Student: The target is the ferredoxin PetF: MSQTYTVEFHNQGNIQTVEVPEDKQILQAALDAGIKLPNSCNAGVCTTCAAKIIEGEVDQREGMGLSPELQAEGYVLLCIAYPRSNLKLIPGKEDEVYDRQYPQTS

The starting binder is a nanobody: QVQLQESGGGLVQAGGSLRLSCAASGTIDHIDLMGWYRQAPGKEREFVATIFITGSTNYADSVKGRFTISRDNAKNTVYLQMNSLKPEDTAVYYCAVLIRESRNPLYWGQGTQVTVSS

Backbone model:
Amino acid sequence: MSQTYTVEFHNQGNIQTVEVPEDKQILQAALDAGIKLPNSCNAGVCTTCAAKIIEGEVDQREGMGLSPELQAEGYVLLCIAYPRSNLKLIPGKEDEVYDRQYPQTS
Amino acid sequence: QVQLQESGGGLVQAGGSLRLSCAASGTIDHIDLMGWYRQAPGKEREFVATIFITGSTNYADSVKGRFTISRDNAKNTVYLQMNSLKPEDTAVYYCAVLIRESRNPLYWGQGTQVTVSS
């Protein structure tokens, strides 16, 4: 039996919780449980599903659209991330991540 | 409209090298992200490597140390240097770009076949 973790989504003072198996993508588990979260490509390329980790660890080795610098700061792409601990997350970080990764140059 | 032109694929023996190129043309202001995916027959398309406009790179674990991604911003071209090729690298390789003007849709190339014989 695979390990299952409790994942909390802290959204503007609301906390929604889902149990996520270690081999299931966090975004998919949340959507399956009826939690509304931003999503688009669901392949780790865009930043629509970006979130900030408050507490815990993820495996997001397939997160091609999130720079190593932002991964080190605790950002996560939920569509390709797997839990590796109980998690507390702040969803809805698309614009913050986008602006950091793709600075205006002109 | 953005057009992607991939080149450099082919047949190579295991242990060999290939260099893929993908040139983007059309109405393009800035290309925020360029990258490569691949799809073997009967499998899902998988991430290979990306390079951000900042120069930061991500690689899939299966290719780290063997593949190198680079970009030439003056030519709007991304390259994938593939060394120490293995039969499991056999796939159609797709170029993808994310244009600053549009956040959501990726532009995809038509793919180039890479075949690695043992």

Where do they meet?

Tutor: Mainly at target loops around Val45, Met64 and Tyr102, and at a helix carrying Glu94, Asp95 and Tyr98. The binder uses its CDR loops and framework, numbered sequentially along the chain. All structures and outcomes here are computed, with no experiment to confirm them. Every swap is in the binder, and each design is compared with the parent sequence, the best so far.

Student: What does Leu33Phe + Arg103Trp do?

Tutor: It comes out behind in the prediction, with no reliable pose. In the parent, CDR1's Leu33 rests on target Tyr102, and CDR3's Arg103 forms salt bridges with target Glu94 and Asp95. Tryptophan cannot pair with those charges, though either swap could be responsible.

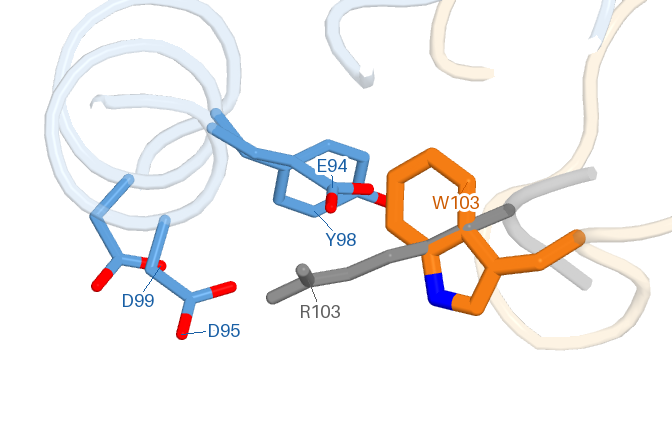
Arg103Trp overlaid on the parent's pose near target Glu94, Asp95 and Tyr98, with the old side chain gray, the new orange and the target blue. These views use one predicted model apiece and draw its polar contacts as dashes; the text counts only contacts that most of the models share.

Student: And Phe52His + Asn58Gly, in CDR2?

Tutor: That is predicted to impair binding severely, and its placement is uncertain. Phe52 lies against target Gly65, Leu66, Ser67, Gln101 and Tyr102, while Asn58 hydrogen-bonds to the target backbone. Histidine is more polar and glycine has no side chain, so both contact sets may suffer.

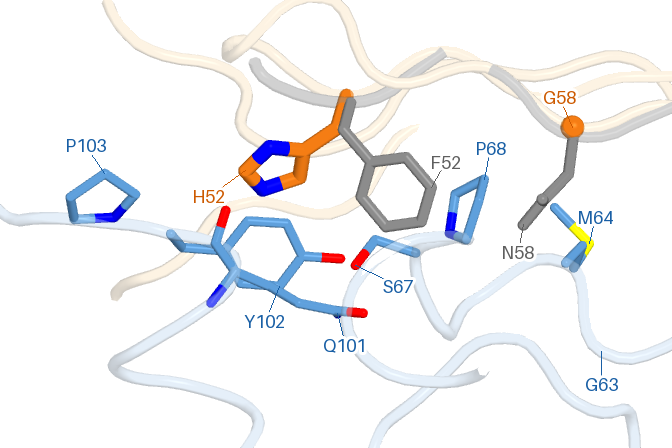
Phe52His + Asn58Gly overlaid on the parent's pose near target Met64, Pro68 and Tyr102.

Student: What about Thr54Val + Arg103Met + Leu106Phe?

Tutor: It is expected to reduce affinity, again without a trustworthy pose. The parent's Thr54 touches target Pro103, and its Leu106 touches target Val45. Methionine keeps much of arginine's length but no charge, so lost salt bridges are one plausible cause.

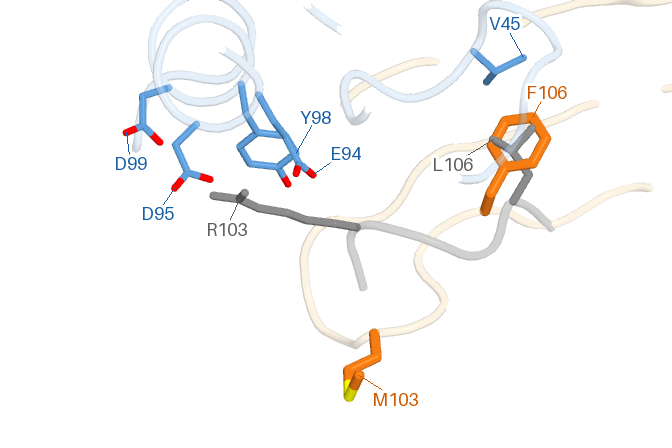
Arg103Met + Leu106Phe overlaid on the parent's pose near target Val45, Glu94 and Asp95.

Student: How does Thr50Trp + Ser56Ile fare?

Tutor: It falls behind in the prediction, and the new contacts are uncertain. Both swaps remove CDR2 hydroxyls: Thr50 bonds to the backbone of target Met64, and Ser56 to target Glu69. Tryptophan may also be too bulky here.

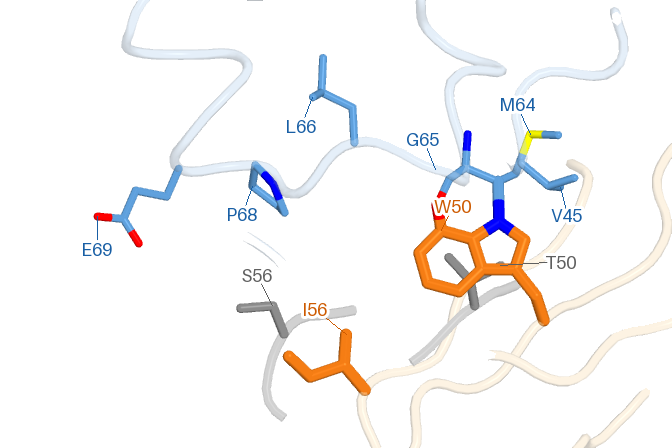
Thr50Trp + Ser56Ile near target Met64 and Glu69.

Student: Phe52His + Arg100Tyr?

Tutor: The pair is expected to reduce affinity sharply, with no dependable pose. CDR3's Arg100 had bonded to the backbone of target Pro103. Both designs containing His52 drop far, which casts suspicion on it without isolating it.

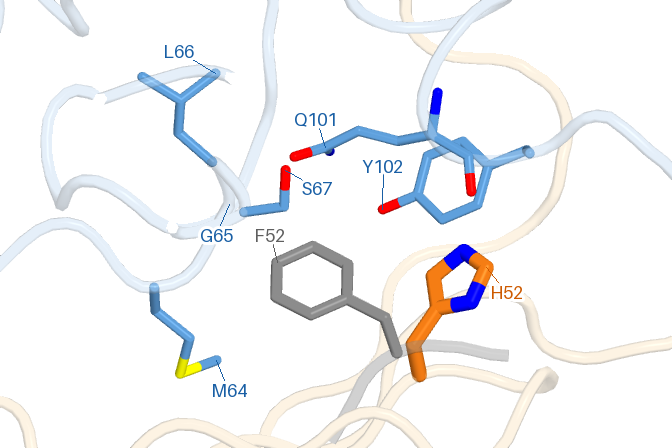
Phe52His near target Gly65, Leu66 and Tyr102.

Student: What happens with Asp32Val + Pro105Ser?

Tutor: It comes out ahead in the prediction and becomes the parent sequence. In CDR1, Val32 still touches target Tyr102 but lacks aspartate's hydrogen bond to target Tyr98. Neither residue at 105 makes a lasting contact, yet binder Asn104 now bonds to target Thr48, and Arg100 meets target Gln104. Removing proline may let CDR3 settle differently.

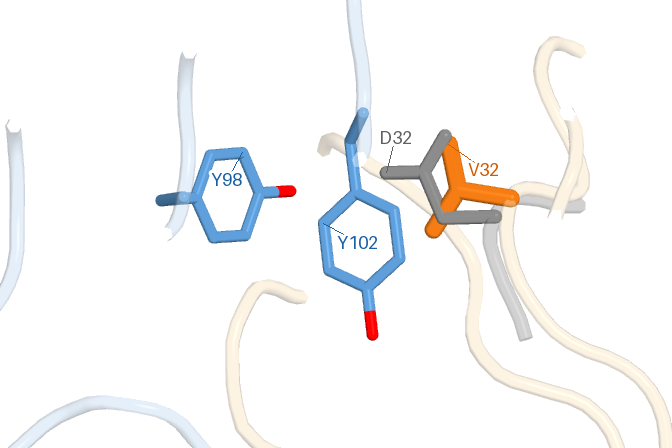
Asp32Val beside target Tyr98 and Tyr102.

Student: And Val32Asp + Ser56Thr + Leu106Ala?

Tutor: This is predicted to improve binding, so all three carry forward. Asp32 regains its bond to target Tyr98, Thr56 gives up target Glu69 and just grazes Pro68, and Ala106 still reaches target Val45. Framework Tyr37 and Phe47 gain hydrogen bonds to target Glu62, while binder Asn58 loses backbone bonds and Asp61 its salt bridge to target Arg61. No single swap can take the credit, but the aspartate's return suggests valine was not needed for the earlier gain.

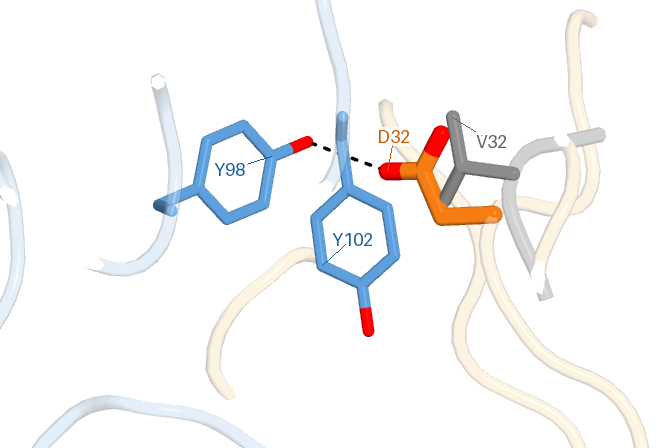
Val32Asp beside target Tyr98 and Tyr102.

Student: What of Leu33Asp + Phe52Gln?

Tutor: The prediction puts it far behind and cannot place it reliably. Leu33 now lies on target Met64 and Tyr102, and Phe52 also meets Tyr102. Making both polar probably spoils a shared hydrophobic patch.

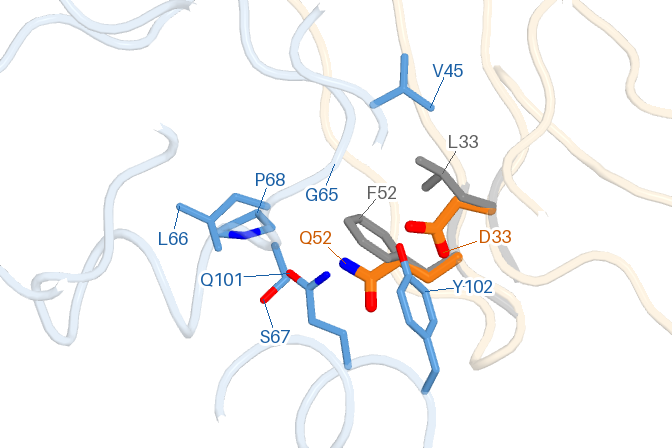
Leu33Asp + Phe52Gln overlaid on the parent's pose near target Gly65 and Tyr102.

Student: Thr54Asn + Ala106Gln?

Tutor: Expect a large reduction in affinity. Asn54 lets go of target Pro103, and Gln106 touches target Cys41 instead of Val45. Binder Leu33 also leaves target Met64 and Tyr102 for Val45, so the longer glutamine may be shifting the fit.

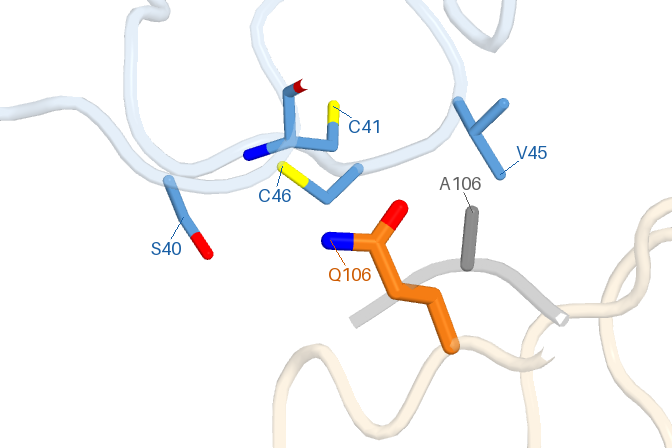
Ala106Gln near target Cys41 and Val45.

Student: How about Thr50Ile + Asn104Tyr + Ala106Phe?

Tutor: It is predicted to impair binding greatly, and no convincing pose emerges. Isoleucine cannot make Thr50's bond to the target Met64 backbone. Asn104 had bonded to target Ser40, Thr48 and Glu94, and rings at 104 and 106 may crowd that corner.

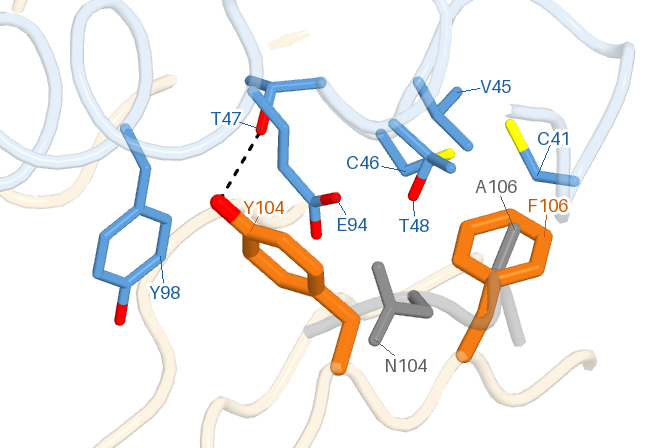
Asn104Tyr + Ala106Phe near target Val45, Thr48 and Glu94.

Student: What does Asn58Asp do alone?

Tutor: It is expected to enhance affinity and joins the parent sequence. Both side chains rest on target Pro68. The swap adds negative charge with little change in shape, but the contacts do not explain the gain.

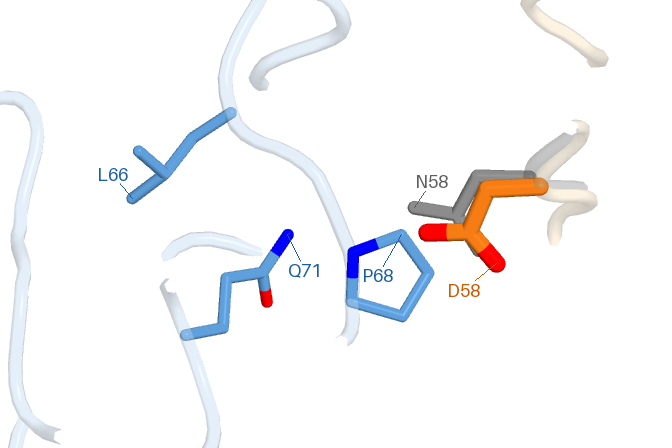
Asn58Asp beside target Pro68.

Student: And Gly35Ile + Arg100His?

Tutor: That comes out far behind in the prediction. Gly35 in CDR1 and Arg100 had only brushed the target; Ile35 now meets target Val45 and Met64, and His100 bonds to target Tyr98 and Gln104. However, binder Leu33 and Ala96 lose Met64, and Tyr37 loses its bond to the target Glu62 backbone. Isoleucine may be displacing its neighbors.

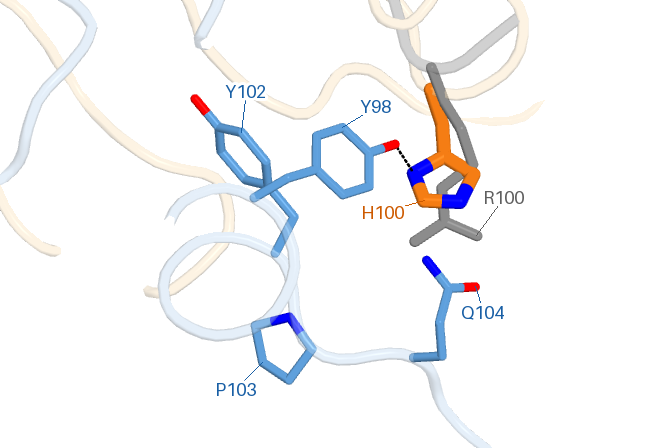
Arg100His near target Tyr98 and Gln104.

Student: Phe52Tyr + Asp58Gly?

Tutor: Binding is predicted to be badly impaired. Of phenylalanine's target partners, Tyr52 keeps only Tyr102, and Gly58 loses target Pro68. The framework trades its bonds to target Glu62 for other contacts, and Thr50's bond disappears. The added hydroxyl may not fit, though Gly58 also featured in an earlier large drop.

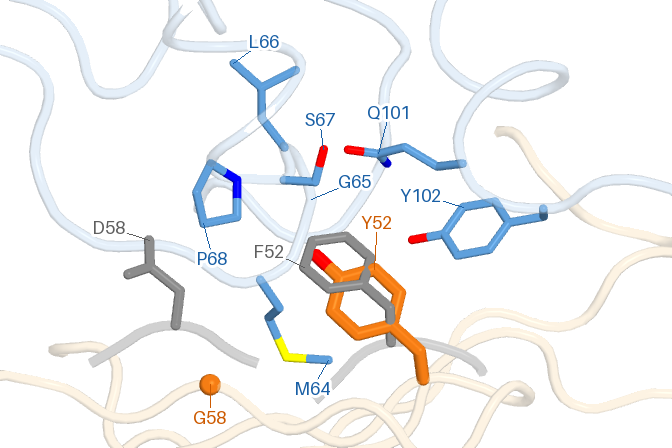
Phe52Tyr + Asp58Gly near target Leu66, Pro68 and Tyr102.

Student: Where does Leu33Gln + Val97Ile + Asn104Gln land?

Tutor: Far behind in the prediction. Gln33 adds hydrogen bonds to target Met64 and Tyr102, but Ile97 loses valine's faint touch on target Val45. Gln104 keeps target Ser40 and Glu94 yet misses Thr48, perhaps through its extra length. The framework's bonds to target Glu62 and Thr50's to Met64 also go.

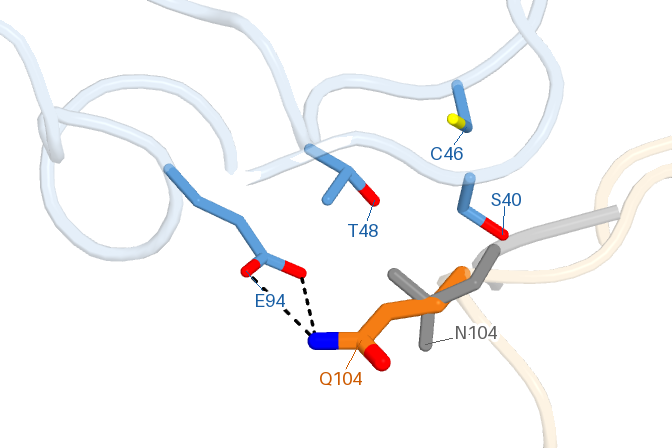
Asn104Gln near target Ser40, Thr48 and Glu94.

Student: What about Ala96Ile + Ser102Asp, in CDR3?

Tutor: The pair is predicted to improve binding, and both are kept. Alanine touched target Met64, whereas isoleucine reaches Val45 too, plausibly filling a hydrophobic gap. Binder Asp32 also gains packing against target Tyr98. Position 102 has no stable contact before or after, though an indirect contribution remains possible.

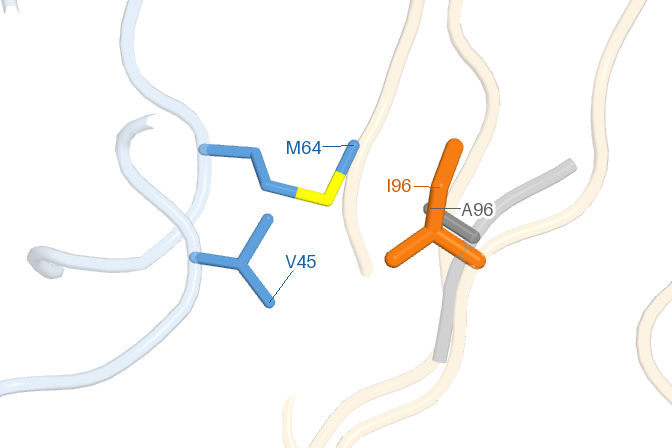
Ala96Ile beside target Val45 and Met64.

Student: And Asp58Arg + Leu98Glu + Asn104Asp?

Tutor: It is expected to reduce affinity steeply, although Arg58 keeps target Pro68 and bonds to the target Gly63 backbone. CDR3's Leu98 covered target Val45, Cys46 and Tyr102; glutamate retains only Cys46. Asp104 puts a negative charge beside target Glu94, where asparagine made a hydrogen bond, so repulsion probably adds to the lost packing.

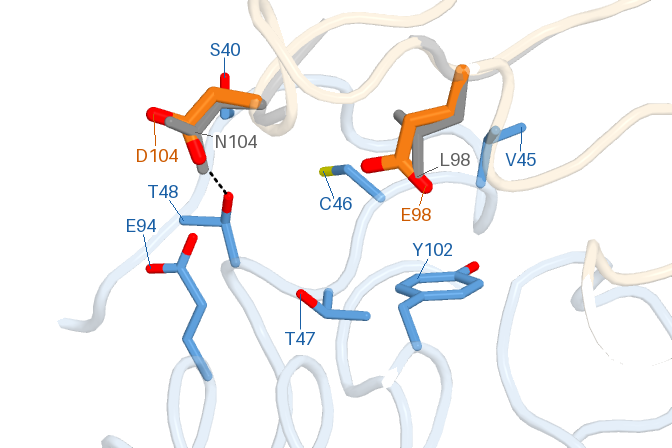
Leu98Glu + Asn104Asp near target Val45, Glu94 and Tyr102.

Student: Thr54Ile + Thr56Ser?

Tutor: This comes out behind in the prediction. Ile54 still touches target Pro103, Ser56 loses threonine's slight contact with target Pro68, and binder Arg100 leaves target Gln104. These small changes offer no clear explanation.

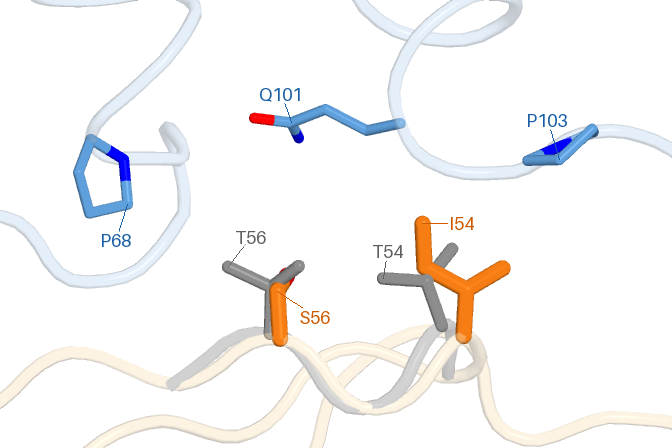
Thr54Ile + Thr56Ser near target Pro68 and Pro103.

Student: And Leu33Phe by itself?

Tutor: It is predicted to impair binding heavily. In this parent, leucine touches only target Met64, while phenylalanine reaches Val45, Gly65 and Tyr102 as well. Broader contact need not mean a better fit, and the rigid ring may suit this space poorly.

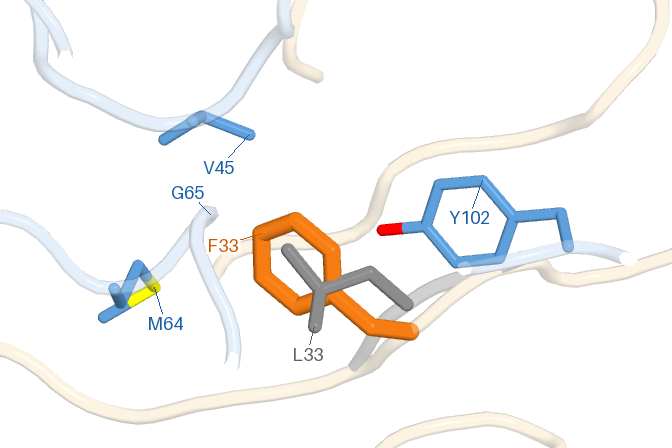
Leu33Phe near target Val45, Met64 and Tyr102.

Student: Which design is best overall?

Tutor: The one carrying Ser56Thr + Asn58Asp + Ala96Ile + Ser102Asp + Pro105Ser + Leu106Ala. It comes out far ahead of the start in the prediction, with a confidently modelled interface.

Its sequence is: QVQLQESGGGLVQAGGSLRLSCAASGTIDHIDLMGWYRQAPGKEREFVATIFITGTTDYADSVKGRFTISRDNAKNTVYLQMNSLKPEDTAVYYCIVLIREDRNSAYWGQGTQVTVSS

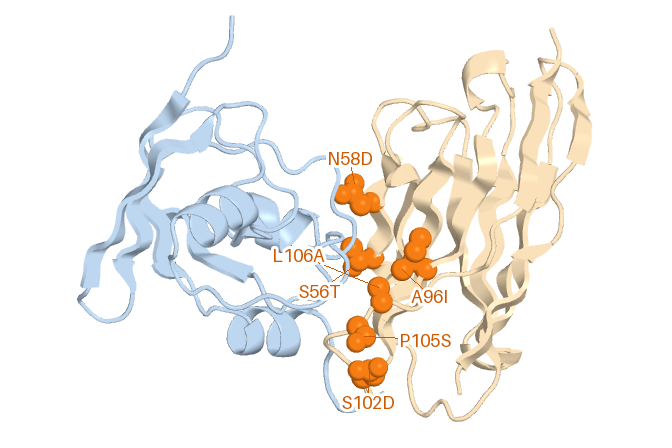
The final complex, with the target pale blue, the binder pale orange and side chains that differ from the start as orange spheres.

Student: So what does this target want from a binder?

Tutor: The predictions favor a hydrophobic center over target Val45, Met64 and Tyr102, built from binder Leu33, Phe52, Ile96 and Leu98. Framework Tyr37 and Phe47 help cover Met64, and a small Ala106 suffices against Val45.

Around that center they favor well-placed polar groups: binder Thr50 for the target Met64 backbone, Asp32 for target Tyr98, a neutral Asn104 for target Thr48 and Glu94, and a positive Arg103 for target Glu94 and Asp95. Aspartate is preferred to asparagine at binder 58.

They disfavor phenylalanine at 33 and, less certainly because those swaps came in groups, polar replacements in the center, bulk at 35, 50 or 106, glycine at 58, losing the charge at 103, and an acid facing target Glu94.